Mutating a nanobody against the GTPase Era

A phenylalanine on a strand of the target lay at the middle of this site, with a histidine on another strand and a polar stretch of helix nearby. The target was the GTP-binding protein Era from a Paracoccaceae bacterium, possibly a single domain of it. All complexes were modeled, so both structures and binding outcomes were predictions, not measurements.

Target sequence: MQDKSDVRITAEIWIAAYRASLERQGIPIYINKAGDKSAGAILVKVSTTGGHASLYHRVPNMNGQRFWTIFDTNAQEVINETINKQCSFDPDLWVLEIEDPKGRHLLDEFNF

Starting nanobody: EVQLVESGGGLVQAGGSLRLSCVASGIDLSLSNQAWYRQPPGNERDWVATIFDGGTSYADSVKGRFTVSRDNAKNTLYLQMNSLEPEDTATYYCWDLKAEIWGQGTLVTVSS

Folding the sequences together gives this model.
Amino acid sequence: MQDKSDVRITAEIWIAAYRASLERQGIPIYINKAGDKSAGAILVKVSTTGGHASLYHRVPNMNGQRFWTIFDTNAQEVINETINKQCSFDPDLWVLEIEDPKGRHLLDEFNF
Amino acid sequence: EVQLVESGGGLVQAGGSLRLSCVASGIDLSLSNQAWYRQPPGNERDWVATIFDGGTSYADSVKGRFTVSRDNAKNTLYLQMNSLEPEDTATYYCWDLKAEIWGQGTLVTVSS
């Protein structure tokens, strides 16, 4: 359902809500890079054991609603290089990192 | 303006091959990382493959059959699909992480 009166919450408020949810589950989350508080794009790195990580980003569907999907799953250093490259041309970007051996991220609950 | 245009889809028999192209304008693909996604009929968009500096990565379902590559001189991303199966039937989309935009997609239909 699309609500034309919908006002998107700021990046800062979204991140606060997301962090609170992860902290309730005991999942460590870090802000590796702060971005624009109002409208900064957000990348989420999910680190697992064994030196691997998945990088998540939010993409639009056909009706303009945004949802989280994987951009890449790879060794930590490859994911870090991707993030560094993205940061080099987008100073407004937020980078969040989650550490969980099972790869829990809860992003499916935060497609707003 | 930034634009990504996918092409090369079509009808192919199981076991066949296709090469998809994604031509970029308004952005230099060499300065970013790209991924292919696919959306099977009636399903959500799934990650297929990513190209990054120094390498590539693939979803398990396509490893060994699909190869992503990029021609920087032509500003074009490719997906070589070999040993196609009916389950590979989908609309294929390219994504540039910096541009954050989809193309219109190209339909691949694999018949048995």

Numbering ran sequentially along each chain, not by an antibody scheme. At the start, the binder's Asn33, Ala35, Trp47, Thr50, Trp95 and Leu97 gathered around the target's Phe71. A script chose the mutations, all in the binder, and each mutant was compared with the template, the best design up to then.

The first mutant carried A35L and L97W. Ala35 in CDR1 had rested on the target's Phe71, and Leu97 in CDR3 on its His57, Phe71 and Gln86. Computed against the template, the pair was strongly negative for binding. No reliable complex emerged, perhaps because two larger side chains crowded the same ring.

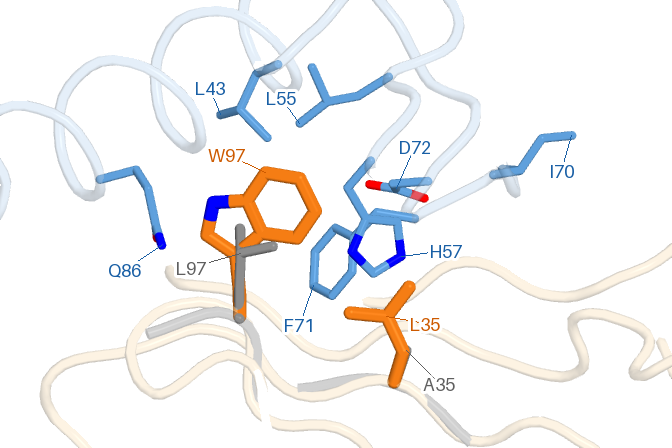
L97W and A35L overlaid on the earlier pose near target His57, Phe71 and Gln86, with old side chains gray, new ones orange and target residues blue. These views use one predicted model apiece and draw its polar contacts as dashes; the text follows the consensus of the predictions, so the two can differ.

F52M and L97V came next. Phe52 in CDR2 had lain against the target's Asn74 and Val78, and Leu97 against its His57, Phe71 and Gln86. Our model estimated that they greatly diminished binding. The binder's placement was too uncertain to show which was responsible.

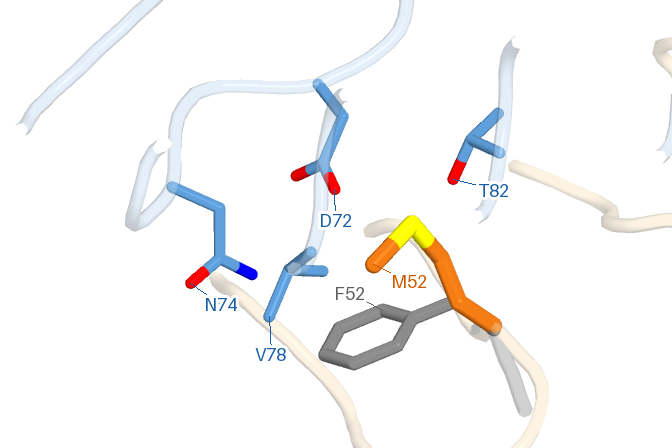
F52M overlaid on the earlier pose near target Asn74 and Val78.

L31S and S32N changed CDR1, where Leu31 had grazed the target's Lys85 and Phe89, and the backbone of Ser32 had hydrogen-bonded to Lys85. The predicted call was better. Ser31 only brushed Lys85 and Asn32 hydrogen-bonded to the target's Gln86, though the binder's Leu97 left the target's His57. Polar side chains may have suited this exposed helix face. The mutant became the template.

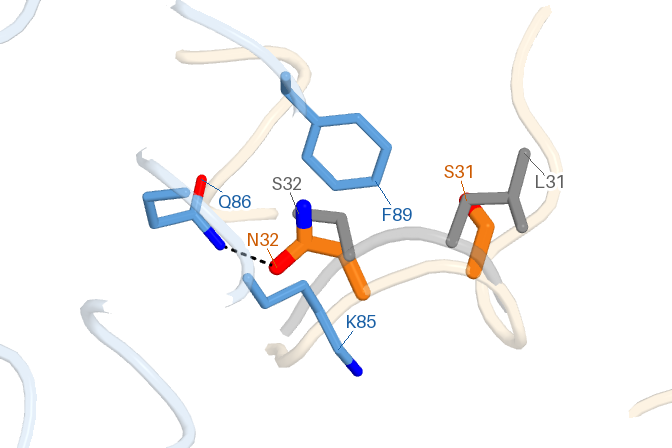
S32N and L31S with target Lys85, Gln86 and Phe89.

T50Y was paired with K98R. Thr50 in CDR2 had hydrogen-bonded to the backbone of the target's Phe71 and sat against Phe71 and Asp72; Lys98 in CDR3 had leaned on its Phe89. Computed binding fell far below the template's. No dependable pose was found, and tyrosine may have been too bulky so near the strand.

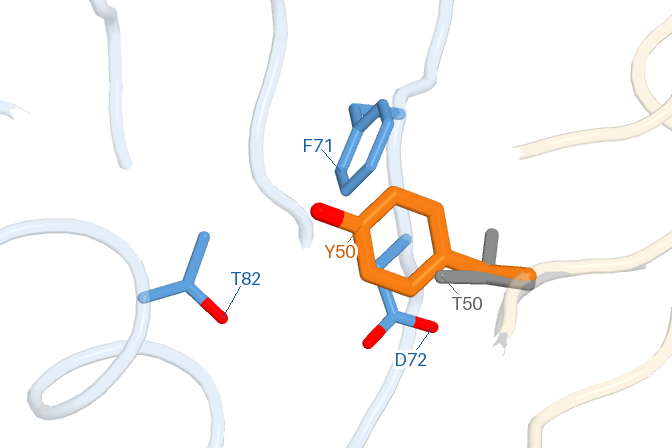
T50Y overlaid on the earlier pose near target Phe71 and Asp72.

N33H and L97I altered two neighbors of the target's Phe71. Asn33 in CDR1 had also hydrogen-bonded to its Thr82, and Leu97 had touched its Gln86. The model estimated a steep drop in binding. Both replacements kept those contacts, but the salt bridge from the binder's Asp53 to the target's Lys85 broke, suggesting that the new shapes disturbed the surrounding fit.

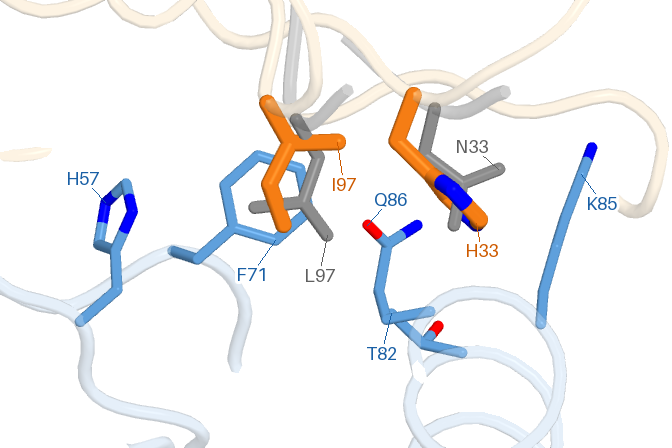
N33H and L97I with target Phe71, Thr82 and Gln86.

N33I changed only the asparagine that met the target's Phe71 and Thr82. The prediction came out far worse. Ile33 lay against the target's Phe71, Lys85 and Phe89, but the hydrogen bonds to its Thr82 and Gln86 disappeared. Added hydrophobic contact apparently could not replace the fit of a small polar amide.

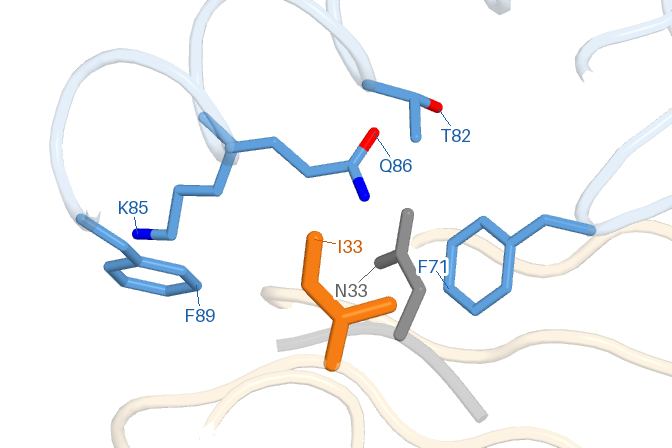
N33I with target Phe71, Thr82, Lys85 and Phe89.

F52Q replaced the ring lying against the target's Asn74 and Val78. Computed against the template, it was positive for binding. Gln52 kept only the Val78 contact, and the binder's Leu97 returned to the target's His57. Shedding the ring may have let the binder settle better. The mutation was carried forward.

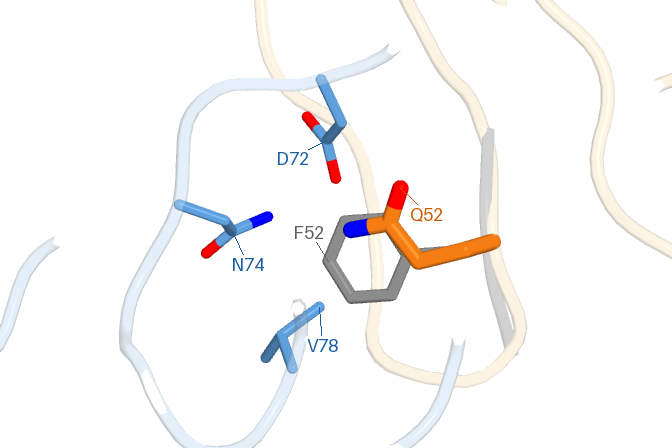
F52Q with target Asp72, Asn74 and Val78.

In the mutant with N32S and E100Q, Asn32 had met the target's Gln86 and Phe89, while Glu100 in CDR3 had no stable partner. Our model estimated that binding was much diminished. The binder took another pose, with Gln100 hydrogen-bonding to the target's Tyr56, Gly103 backbone and His105, which said little about either mutation at the original site.

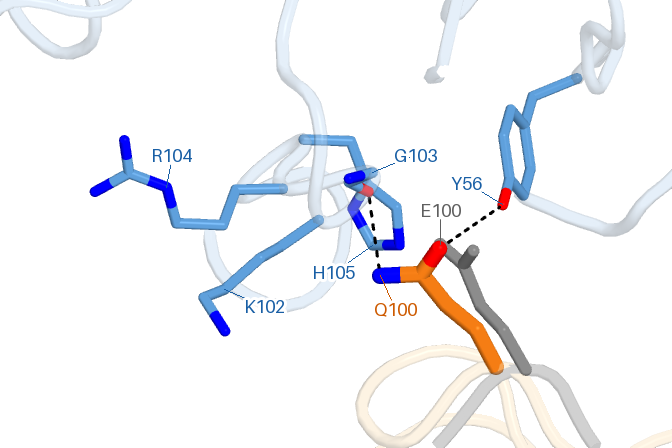
E100Q near target Tyr56, Gly103 and His105, with the old binder overlaid on the new pose.

A35W and W95Q followed. Ala35 had touched the target's Phe71, and Trp95 in CDR3 had covered its His57, Val59, Pro60 and Phe71. The predicted call was no real difference. The binder moved, however, putting Trp35 against the target's Pro28 and Glu99 to Pro101, and Gln95 against its Thr49 and Pro101. The tie therefore did not show that the original site tolerated them, and the template stayed.

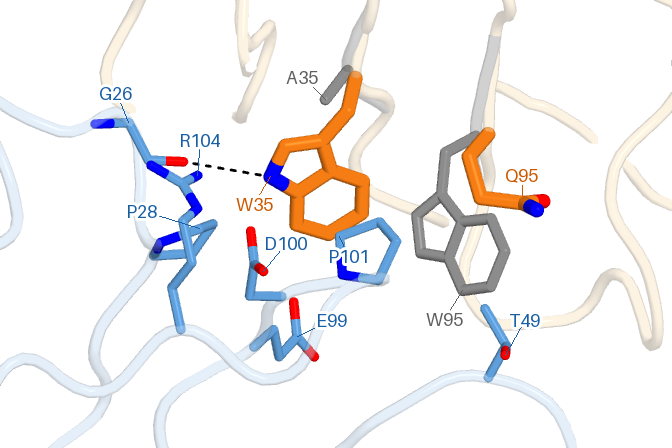
A35W and W95Q near target Pro28, Thr49 and Pro101, with the old binder overlaid on the new pose.

S57N came with L97Y. Ser57 in CDR2 had hydrogen-bonded to the target's Asp72, and Leu97 had filled the space by its His57, Phe71 and Gln86. The computed result was strongly negative for binding. No pose could be trusted; a rigid ring may not have fitted the leucine's space.

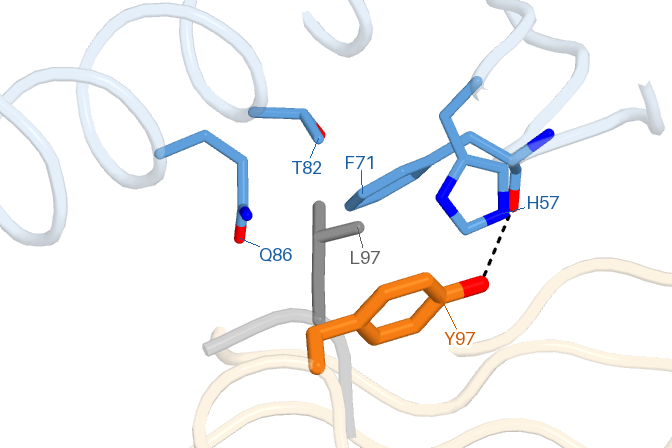
L97Y with target His57, Phe71 and Gln86.

S57T and L97V changed the same two positions, facing the target's Asp72 and Phe71 respectively. The model estimated a large loss of binding. Thr57 bonded to the target's Asp72 and Asn74, but Val97 no longer reached its His57, and CDR1 lost its hydrogen bonds to Thr82 and Gln86. Valine may have been too short or wrongly branched.

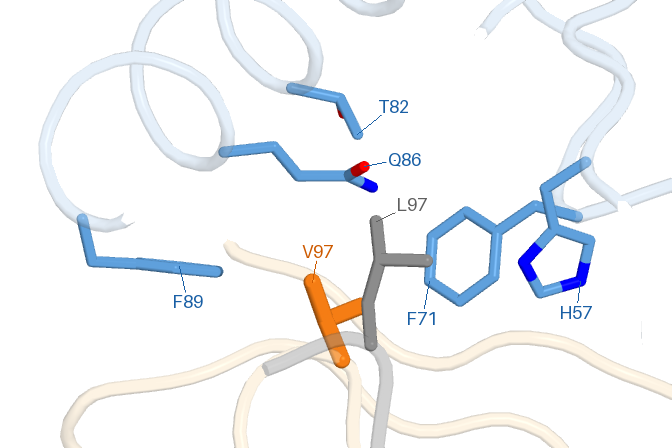
L97V with target His57, Phe71 and Gln86.

S31L and Q34N involved marginal CDR1 contacts, Ser31 with the target's Lys85 and Phe89, and Gln34 with its Phe71. The predicted call was worse. The new residues grazed the same partners, so the contacts offered no explanation.

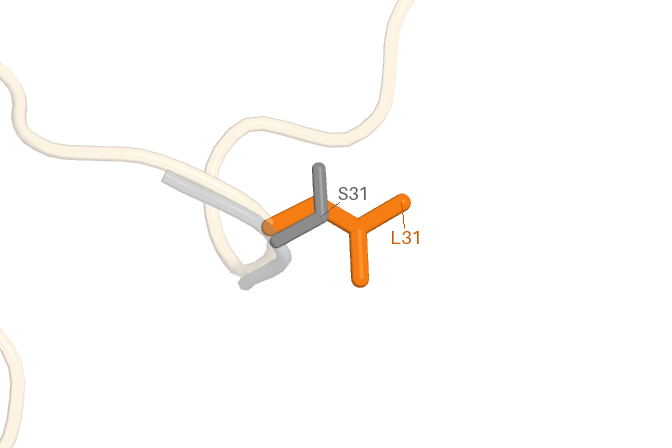
S31L, with no target residue close enough to draw.

A35F and K98V replaced residues resting on the target's Phe71 and Phe89, respectively. Computed binding was far weaker than the template's. Phe35 added a contact with the target's His57, but Val98 touched nothing consistently, and the binder's Asn33 came off Phe71 and Thr82. The added ring may have displaced CDR1.

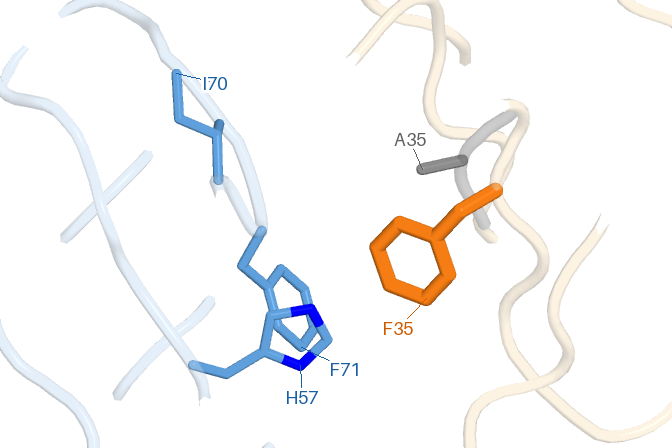
A35F with target His57, Ile70 and Phe71.

S57N and L97P again changed the serine bonded to the target's Asp72 and the leucine beside its Phe71. Our model estimated that they sharply diminished binding. No credible complex formed. Proline lacked leucine's reach and could have distorted CDR3, though its effect was not isolated.

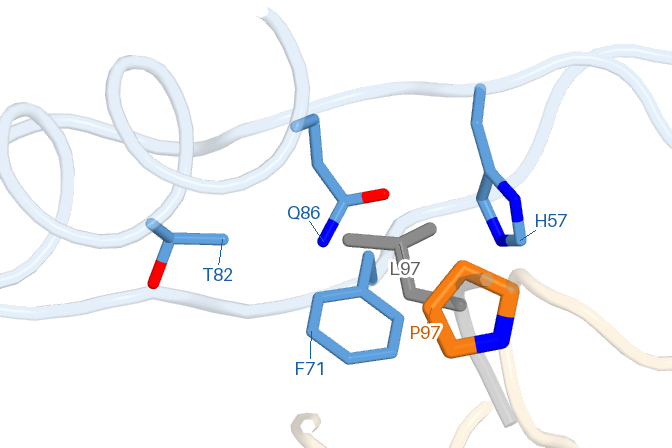
L97P overlaid on the earlier pose near target His57, Phe71 and Gln86.

S31L was then combined with N32G. Ser31 had skimmed the target's Lys85 and Phe89, and Asn32 had touched its Phe89 and bonded to its Gln86. The prediction showed essentially no difference. Leu31 and Gly32 made only glancing contact, and the binder's Asn33 lost its bond to the target's Thr82, suggesting that neither hydrogen bond was indispensable. The template was kept.

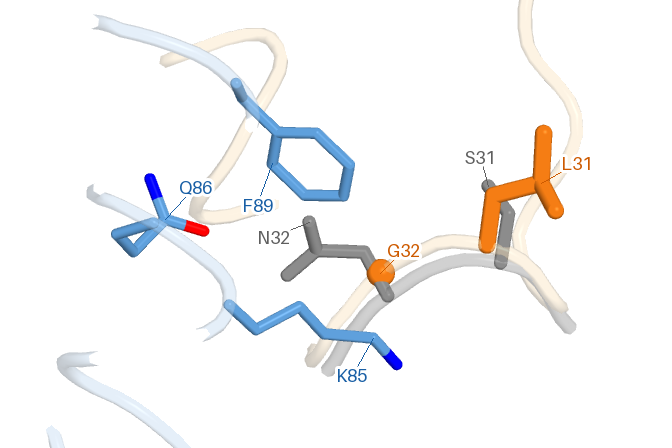
N32G and S31L with target Lys85, Gln86 and Phe89.

Q34W and D53W introduced tryptophans where Gln34 had grazed the target's Phe71 and Asp53 in CDR2 had formed a salt bridge with its Lys85. Computed against the template, this was strongly negative for binding. Trp34 gained nothing, Trp53 merely lay against Lys85, and the binder's Asn32 lost its bond to the target's Gln86. Losing the charge pair plausibly contributed.

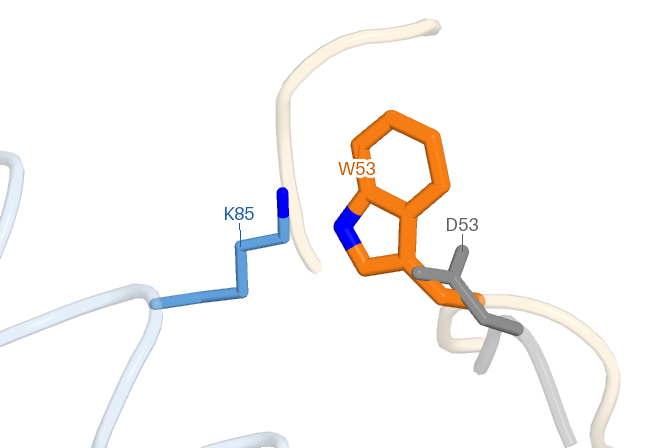
D53W with target Lys85.

N33D and T50S changed two residues touching the target's Phe71, with hydrogen bonds to its Thr82 and the Phe71 backbone, respectively. The model estimated much weaker binding. Both bonds survived and Asp33 added a salt bridge to the target's Lys85, but Ser50 no longer packed against Phe71. Losing threonine's methyl group, or placing a charge beside the ring, may have outweighed the gain.

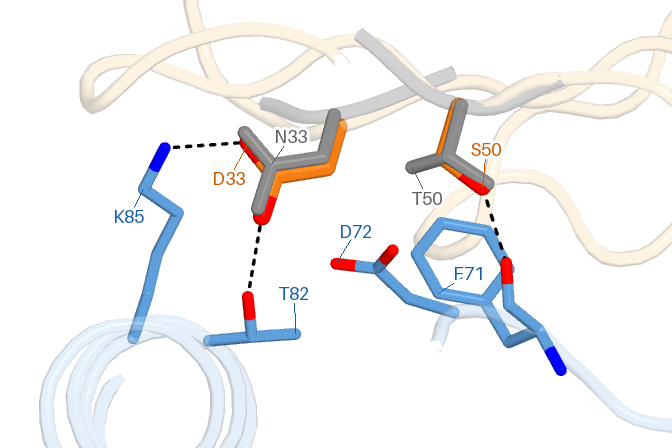
N33D and T50S with target Phe71, Asp72, Thr82 and Lys85.

Q52S came with E100Q. Gln52 had rested on the target's Val78, and Glu100 had no lasting contact. The predicted call was better. Ser52 only skimmed the target's Asp72, Val78 and Thr82, and Gln100 remained unpartnered, so no new contact explained it. Less bulk may have helped, as might removing a charge that had started near the target's Asp90. Both were carried forward.

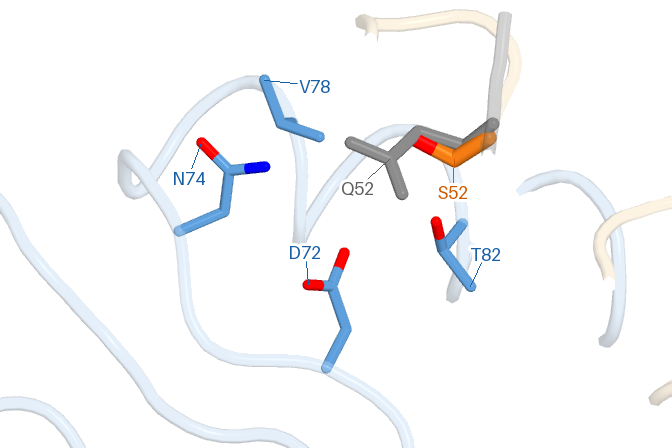
Q52S with target Asp72, Val78 and Thr82.

Q34V and T50D replaced the glutamine grazing the target's Phe71 and the threonine against its Phe71 and Asp72. The computed outcome was strongly negative for binding. No convincing pose appeared, possibly because Asp50 and the target's Asp72 repelled each other.

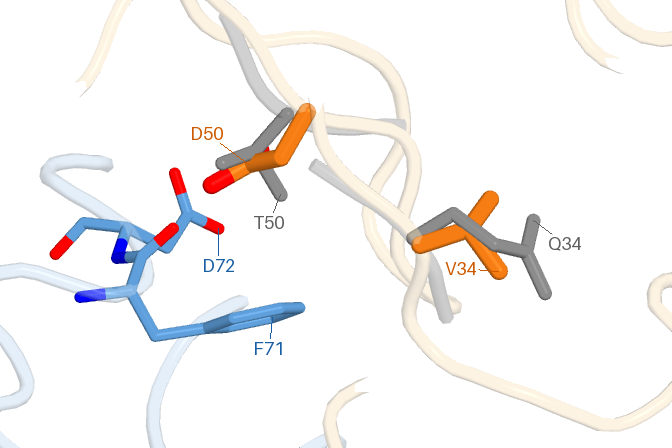
T50D and Q34V overlaid on the earlier pose near target Phe71 and Asp72.

The best design was the Q52S and E100Q mutant, which differed from the start by L31S, S32N, F52S and E100Q. It was predicted to bind far better than the starting nanobody, with a confidently modeled interface.

Final sequence: EVQLVESGGGLVQAGGSLRLSCVASGIDLSSNNQAWYRQPPGNERDWVATISDGGTSYADSVKGRFTVSRDNAKNTLYLQMNSLEPEDTATYYCWDLKAQIWGQGTLVTVSS

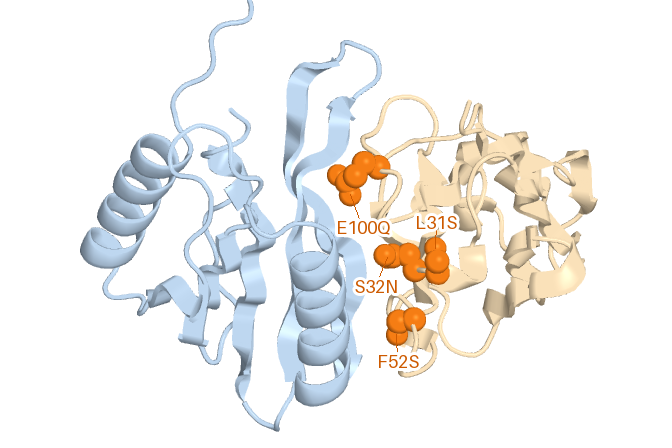
The final complex, with the target pale blue, the binder pale orange and side chains that differ from the start as orange spheres.

The predictions favored a close fit around the target's Phe71: small Ala35, polar Asn33, Thr50 with its hydroxyl and methyl, and aliphatic Leu97, with Trp95 also covering the target's His57, Val59 and Pro60. The binder's framework residues Tyr37, Trp47 and Trp102, never mutated, added packing and hydrogen bonds to the target backbone. Around this core, the favored design paired acidic Asp53 with the target's Lys85, the Ser57 hydroxyl with its Asp72, and the Lys98 chain with its Phe89.

Predicted gains came at the rim, with polar residues at binder positions 31, 32 and 52 and a neutral one at 100, although only F52Q was isolated. The predictions argued against replacing Asn33, Thr50 or Leu97, enlarging Ala35, or giving up the charge on Asp53, with the caveat that all of these but N33I were tried in pairs.